Nanobody substitutions against a cupin domain-containing protein from Sphaerobacter thermophilus

Target sequence: MTEFLLTPSGERRLQVIESHIEPGGGSGDGLYSLPADAEFVHVIAGRLDIEVEGNHYHLTAGDSLTFPARSPHCWRNPSADEVTHVIWVLAPSPW

Starting nanobody (VHH): DVQLQASGGGSVQAGGSLRLSCVASQNISNVQMLGWYRQVPGSQRERVALILFGSPHYAGSVEGRFTISRDNAKNSIYLQMNNLKPEDSAVYYCRAAAADPYWGQGTQVTVSS

The predicted pose of the binder on its target:
């Protein structure tokens, strides 16, 4: 997986992340949380499966999801052979 | 509640090396955002190095000289600092970000020319 931090390191109001997720790649086996109010994901290409507080979402290109960043969540590219390309936004910035 | 204990700072000549350590009081293996920050008096705290989903990211001023790593078995985060310069002098803070962010107490690094 390749990630680019698209906002300046001093910007506190939001963080934008561009991710390229290899086939079968994901956030890992466990659930995680981030210290931010909102988390937004938009799928530019490919597919993304995401679980938030026990709810499962199956996103494809053009789809978006917004949820509380502090809620336990995880995600995975379910494709066997295609890279998933996504933009994440976190508000406020968790770092 | 996670507590972080930073250590490894000190005084060193320019060109030298230091290794900072940060030990967590609890398991941090599921924490996806770990980092080292630094601050000089009168300035904002700046991000130096970050592990995000296992991938390291560095400030341009330290890239190629610093290496961030983690050891989940020891609940520890490290920063290997090589080829140190006087402008690297600062208090260094480790951070673990979960639902709440946790900060270490800081460790002073002083690099003399």
């Amino acid at each position: 997986m390749t990630e680019f931090l698209l906002t300046p390191s001093g910007e506190r109001r939001l963080q934008v992340i561009e991710s390229h997720i290899e086939p079968g790649g994901g956030s890992g086996d466990g659930l995680y949380s981030l210290p931010a109010d909102a988390e937004f994901v938009h799928v530019i290409a490919g597919r993304l499966d995401i679980e938030v507080e026990g709810n499962h979402y199956h996103l494809t290109a053009g789809d978006s999801l917004t949820f509380p960043a502090r809620s336990p969540h995880c995600w995975r590219n379910p494709s066997a052979d295609e890279v998933t390309h996504v933009i994440w936004v976190l508000a406020p910035s968790p770092w | 509640d996670v507590q972080l204990q930073a250590s490894g700072g000190g005084s060193v000549q320019a060109g030298g090396s230091l290794r900072l350590s940060c030990v967590a009081s609890q398991n941090i293996s599921n924490v996806q955002m770990l980092g080292w920050y630094r601050q000089v008096p009168g300035s904002q705290r700046e991000r130096v190095a970050l592990i995000l989903f296992g991938s390291p990211h560095y400030a341009g001023s330290v890239e190629g000289r610093f290496t961030i790593s983690r050891d989940n078995a020891k609940n520890s985060i490290y920063l290997q600092m090589n080829n140190l310069k006087p402008e690297d002098s600062a208090v260094y803070y480790c951070r673990a970000a979960a639902a709440d962010p946790y900060w270490g107490q800081g460790t002073q690094v002083t690099v003399s020319s």

The site on the target is made mostly of loops, with some neighbouring strand residues. In the starting design, target W95 lies against binder M33, R47, L50, L52 and R95, and binder R95 also hydrogen-bonds to the backbone of target P94. CDR2 reaches target M1, E3, L5, S27, Y32 and W75, while CDR3 meets target P35 and R70. In CDR1, binder Q32 touches target Y32 and hydrogen-bonds to the backbone of target S27.

All structures and binding effects here are model predictions, and experiments might show otherwise. Residues are numbered sequentially along each chain, not by an antibody scheme. Every substitution is in the binder and is compared with the reference, the best design up to that point.

Variant 1. F53L, in CDR2, raises predicted affinity. Leucine reaches the same target residues as phenylalanine (M1, S27, Y32 and W75), so a smaller, more flexible hydrophobic group may simply fit better. Elsewhere, binder Y37 gains contact with target W95 and binder A99 with target R70. Binder Q32 loses its hydrogen bond to target S27, and binder L52 moves off target E3. This variant becomes the reference.

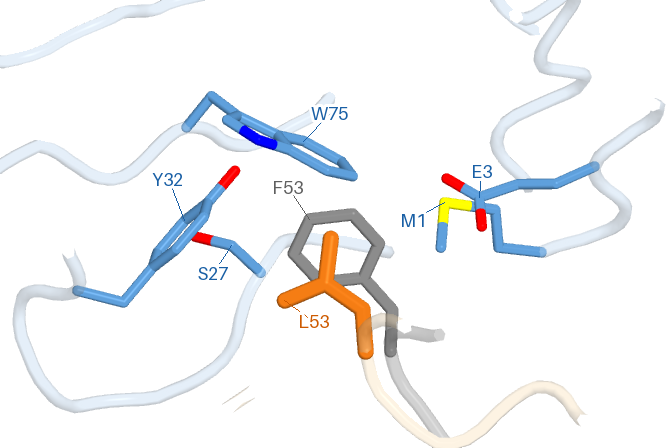
F53L near target M1, E3, S27, Y32 and W75, with the old side chain in gray, the new one in orange and target residues in blue. In every panel, a dashed line is a polar contact in that particular model; a bond that most other predictions lack is treated as absent in the text.

Variant 2. S55R, also in CDR2, leaves predicted affinity about the same. Serine only grazes target M1 and E3, whereas arginine lies against M1 and hydrogen-bonds to its backbone. The cost of ordering a long, flexible side chain may cancel the benefit. The reference keeps S55.

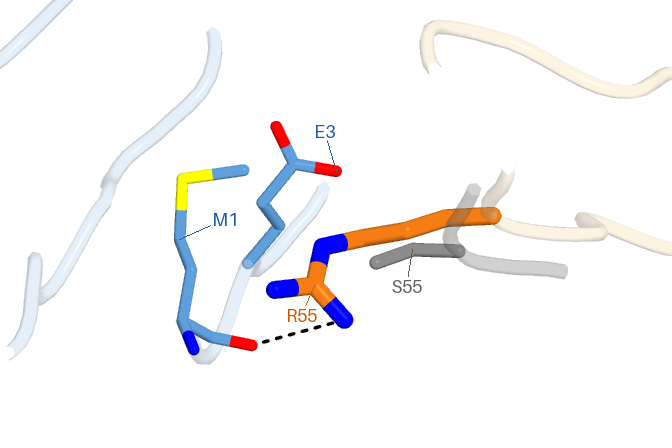
S55R with target M1 and E3.

Variant 3. P101L, in CDR3, is expected to hurt. Leucine makes fuller contact with target P35, which proline only brushes in the reference, but binder A99 stops resting against target R70. Leucine may therefore reach P35 at the expense of the rest of the loop. The substitution is dropped.

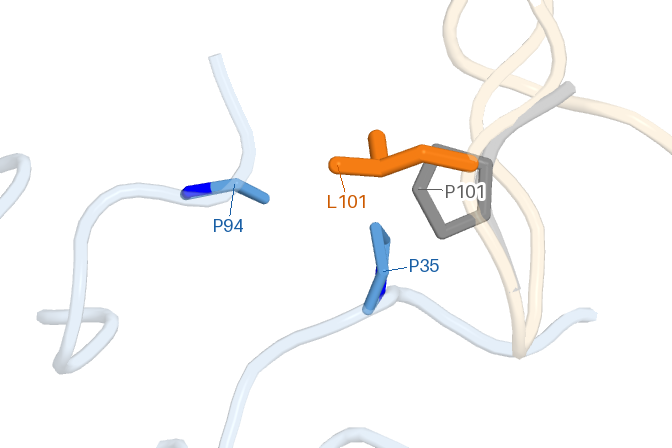
P101L with target P35 and P94.

Variant 4. L53Y gives a predicted loss. Tyrosine keeps the contacts with target M1, Y32 and W75 and adds a hydrogen bond to Y32, but no longer touches target S27. Binder Q32 regains its hydrogen bond to S27, and binder P101 settles against target P35, yet these additions do not compensate. Both aromatic residues tried at position 53 trail leucine, which suggests that a rigid ring suits this patch less well. L53 stays.

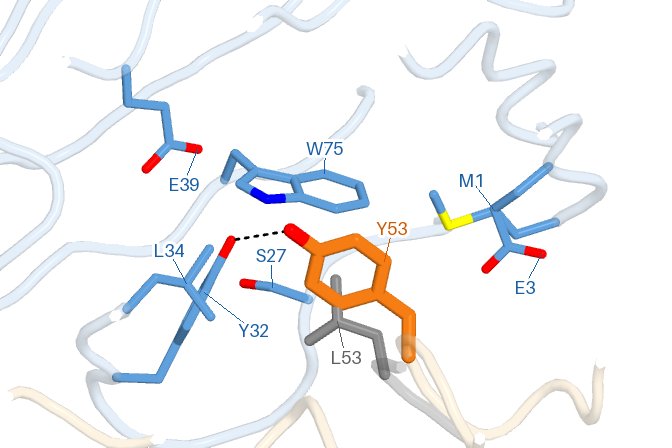
L53Y among target M1, E3, S27, Y32, L34, E39 and W75.

Variant 5. With A98S, in CDR3, the prediction hardly moves. Alanine and serine both sit at the fringe of target S33, L34 and P35, and the added hydroxyl finds no steady hydrogen-bond partner on the target. The reference is unchanged.

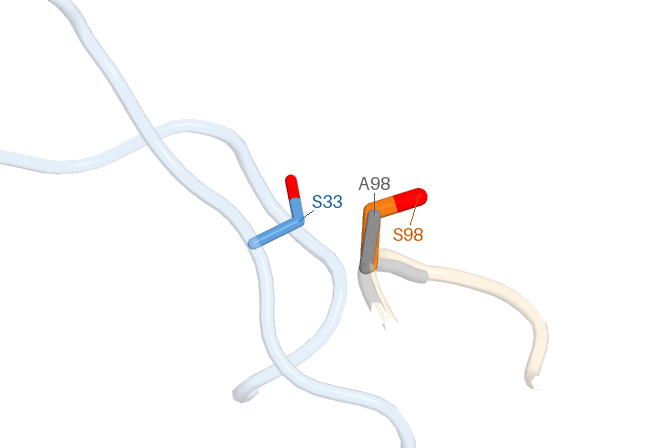
A98S beside target S33.

Variant 6. P101I is superior by the score. Isoleucine turns proline's glancing contact with target P35 into close hydrophobic packing. Leucine reaches P35 too, so that contact alone cannot explain the result. Isoleucine, however, preserves the contact between binder A99 and target R70, and its branch near the backbone may hold CDR3 in a more suitable shape. The reference is now F53L+P101I.

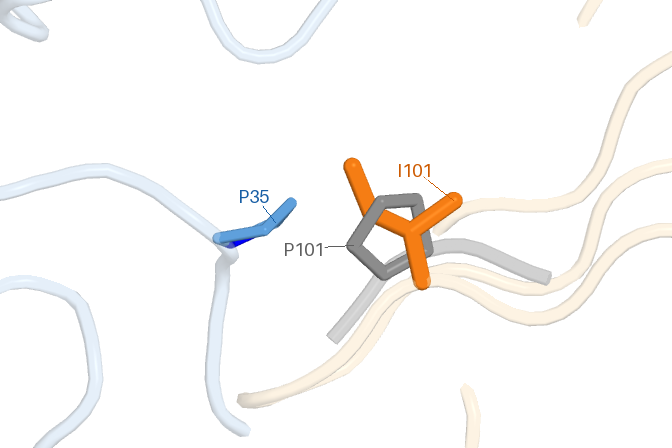
P101I beside target P35.

Variant 7. A99L, in CDR3, brings a large predicted loss. Alanine rests against target R70 and hydrogen-bonds to it through the binder backbone. Leucine still touches R70, but the hydrogen bond is gone, perhaps because the larger side chain pushes the loop out of position. A99 is retained.

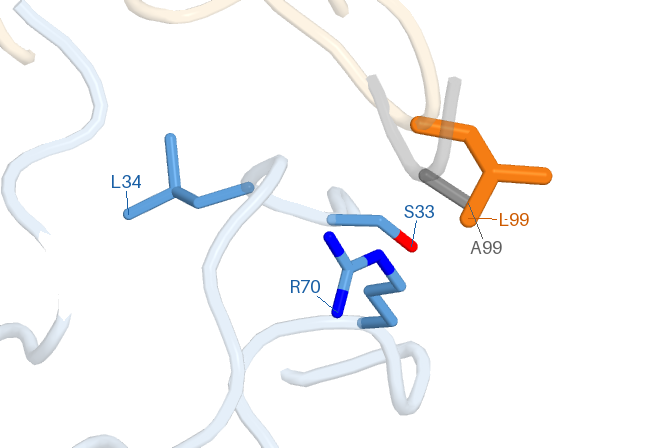
A99L with target S33, L34 and R70.

Variant 8. Predicted affinity falls with H57A, in CDR2. Histidine lies against L5 on a target strand, while alanine has no lasting contact with the target. The ring probably covers some hydrophobic surface that a methyl group cannot reach. The reference keeps H57.

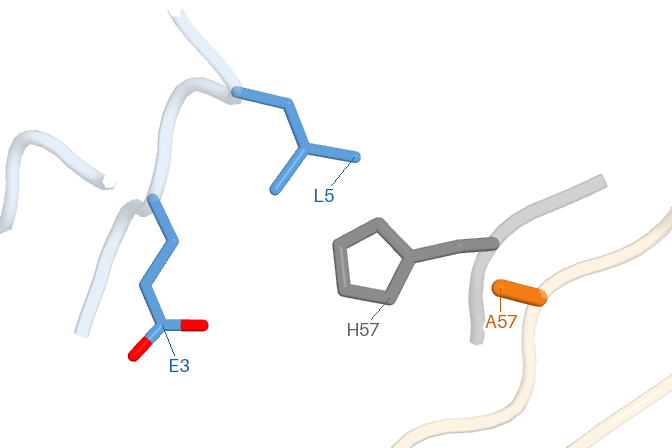
H57A with target E3 and L5.

Variant 9. A99W is far inferior by the score. Tryptophan keeps both the backbone hydrogen bond to target R70 and the packing against it, so the contacts do not explain the drop. Taken with A99L, the result suggests that bulk is the problem at this position, whether or not the hydrogen bond survives. Alanine stays.

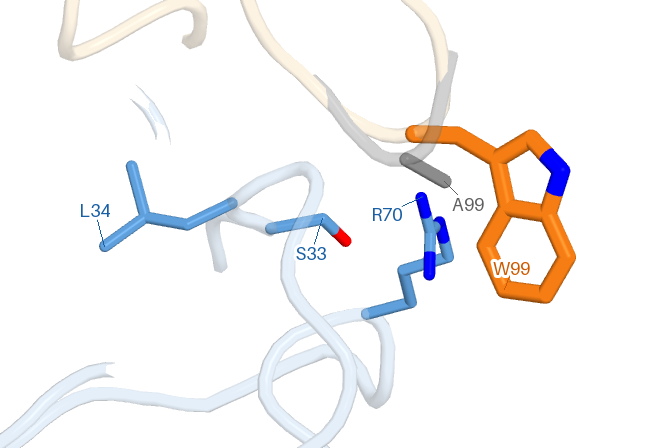
A99W with target S33, L34 and R70.

Variant 10. L52M, in CDR2, is predicted to be roughly neutral. Methionine keeps leucine's contact with target W95 and extends to target L34. Its greater flexibility may offset the added hydrophobic contact. It is not carried forward.

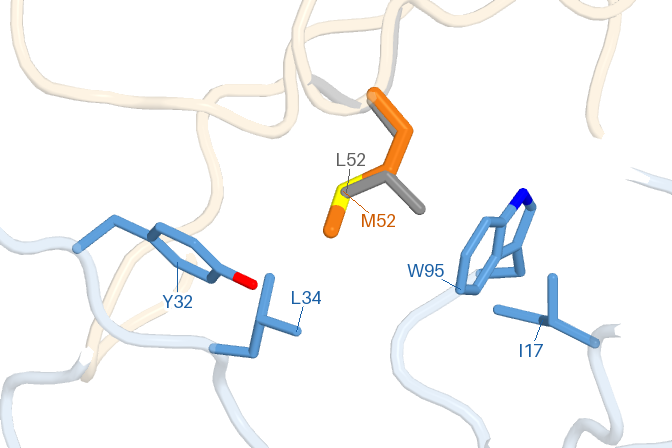
L52M among target I17, Y32, L34 and W95.

Variant 11. N30G, in CDR1, makes no clear difference to predicted affinity. Asparagine only skims target L31 and Y32, and glycine skims Y32 alone, so there is little to lose. A hydrogen bond appears elsewhere, between binder Q44 and target R12, without a net benefit. N30 remains.

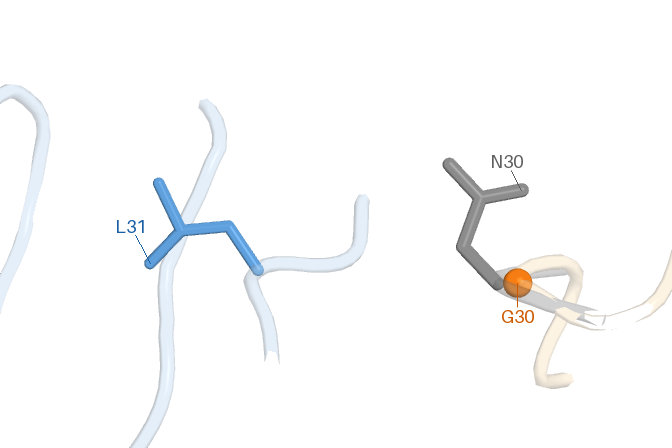
N30G beside target L31.

Variant 12. L50I, in CDR2, is level with the reference by the score. Both isomers lie against target W95, and its broad indole ring seems to accept either branching pattern. The reference keeps L50.

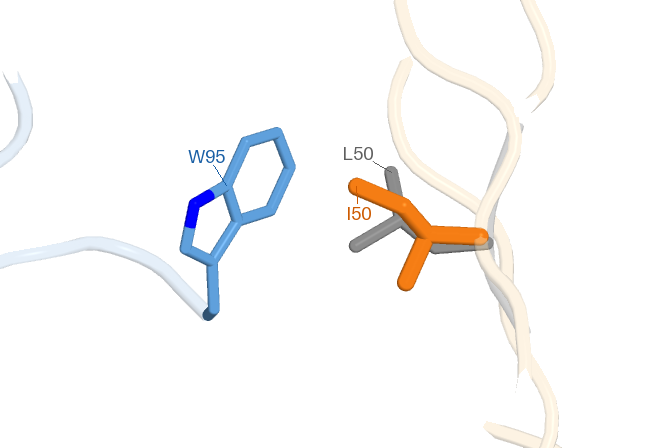
L50I beside target W95.

Variant 13. R95I, in CDR3, is expected to hurt badly. Arginine hydrogen-bonds to the backbone of target P94, whereas isoleucine makes no steady contact with the target. A short hydrophobic side chain can neither span that distance nor donate a hydrogen bond to a carbonyl, which probably accounts for the loss. Binder R95 is retained.

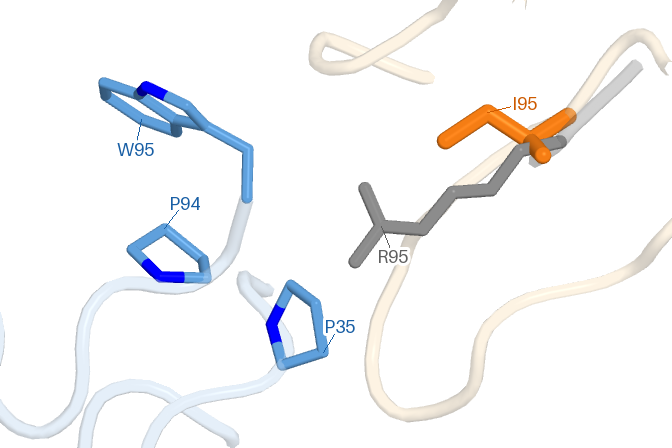
R95I with target P35, P94 and W95.

Variant 14. L52Y yields a predicted gain. Where leucine touches only target W95, tyrosine also lies against target L34 and E3. Methionine reaches L34 without benefit, so the advantage may come from the broad, rigid ring, from its extra reach to E3, or from both. The reference becomes L52Y+F53L+P101I.

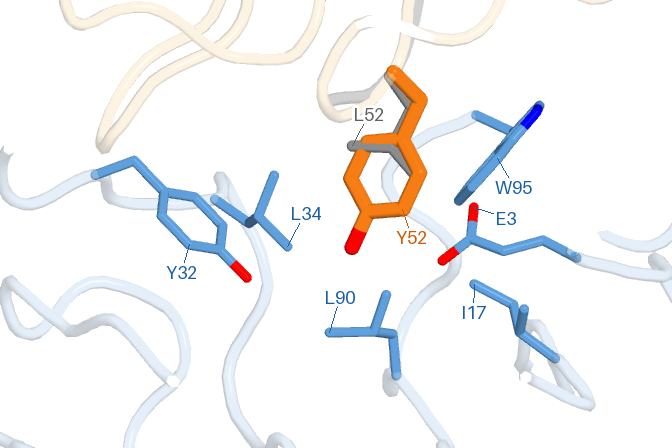
L52Y among target E3, I17, Y32, L34, L90 and W95.

Variant 15. S55A has no appreciable effect on predicted affinity. Serine's faint contact with target M1 disappears, and nothing replaces it. Since arginine is also neutral here, position 55 appears to contribute little. Serine stays.

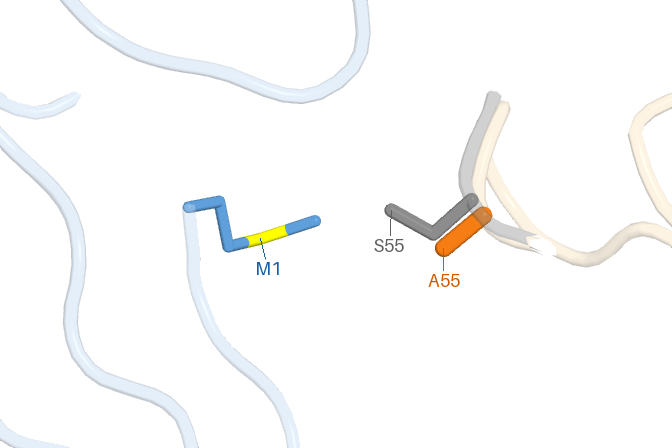
S55A beside target M1.

Variant 16. Predicted affinity holds steady with A98L. Despite its size, leucine remains as loosely associated with target S33, L34 and P35 as alanine, so the side chain may point away from the interface. The hydrogen bond from binder Q32 to the backbone of target S27 returns, with no overall benefit. The reference is unchanged.

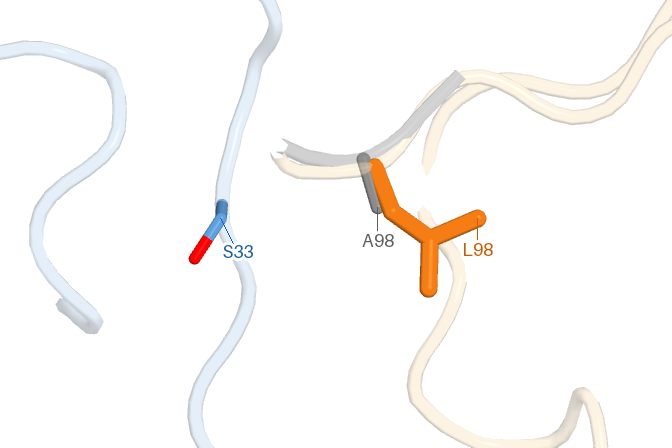
A98L beside target S33.

The best design overall is variant 14, which carries L52Y+F53L+P101I. It shows a large predicted gain over the starting nanobody, and its interface is modelled with confidence.

Final sequence: DVQLQASGGGSVQAGGSLRLSCVASQNISNVQMLGWYRQVPGSQRERVALIYLGSPHYAGSVEGRFTISRDNAKNSIYLQMNNLKPEDSAVYYCRAAAADIYWGQGTQVTVSS

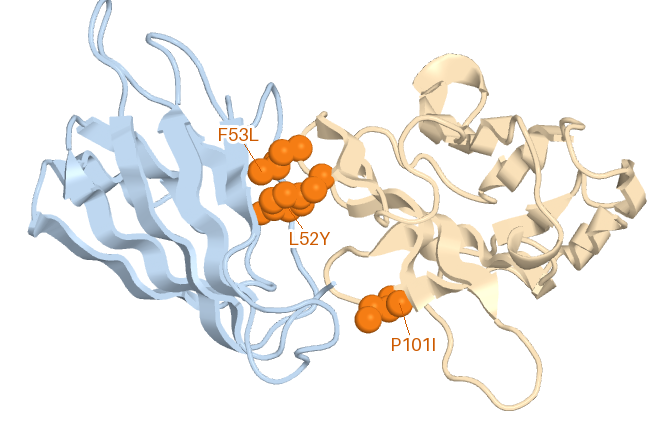
The whole final complex, with the target in pale blue, the binder in pale orange and the side chains that differ from the start as orange spheres.

The predictions favor a binder that surrounds target W95 and holds the backbone around it. Binder M33, R47, L50 and Y52 lie against this tryptophan, and binder Y37 hydrogen-bonds to its backbone. Of these, only positions 50 and 52 are varied here: leucine or isoleucine serves at 50, while tyrosine does best at 52, spanning target E3, L34 and W95. Binder position 95 calls for the reach and hydrogen bonding of arginine toward the backbone of target P94.

At the patch formed by target M1, S27, Y32 and W75, the predictions prefer leucine at binder position 53 to either aromatic residue tried. In CDR3 they favor isoleucine at 101, against target P35, and a small residue at 99, against target R70. Histidine at binder position 57 is preferred to alanine, although its contact with target L5 is not prominent in the final model.

The changes to avoid, by these predictions, are bulk at binder position 99 and isoleucine in place of R95, followed by leucine at 101, tyrosine at 53 and alanine at 57. Binder positions 30, 55 and 98 tolerate the substitutions tried but gain nothing from them. An extra hydrogen bond at the rim is no assurance of higher predicted affinity, and the gains here come from refitting side chains against the target's largely hydrophobic surfaces.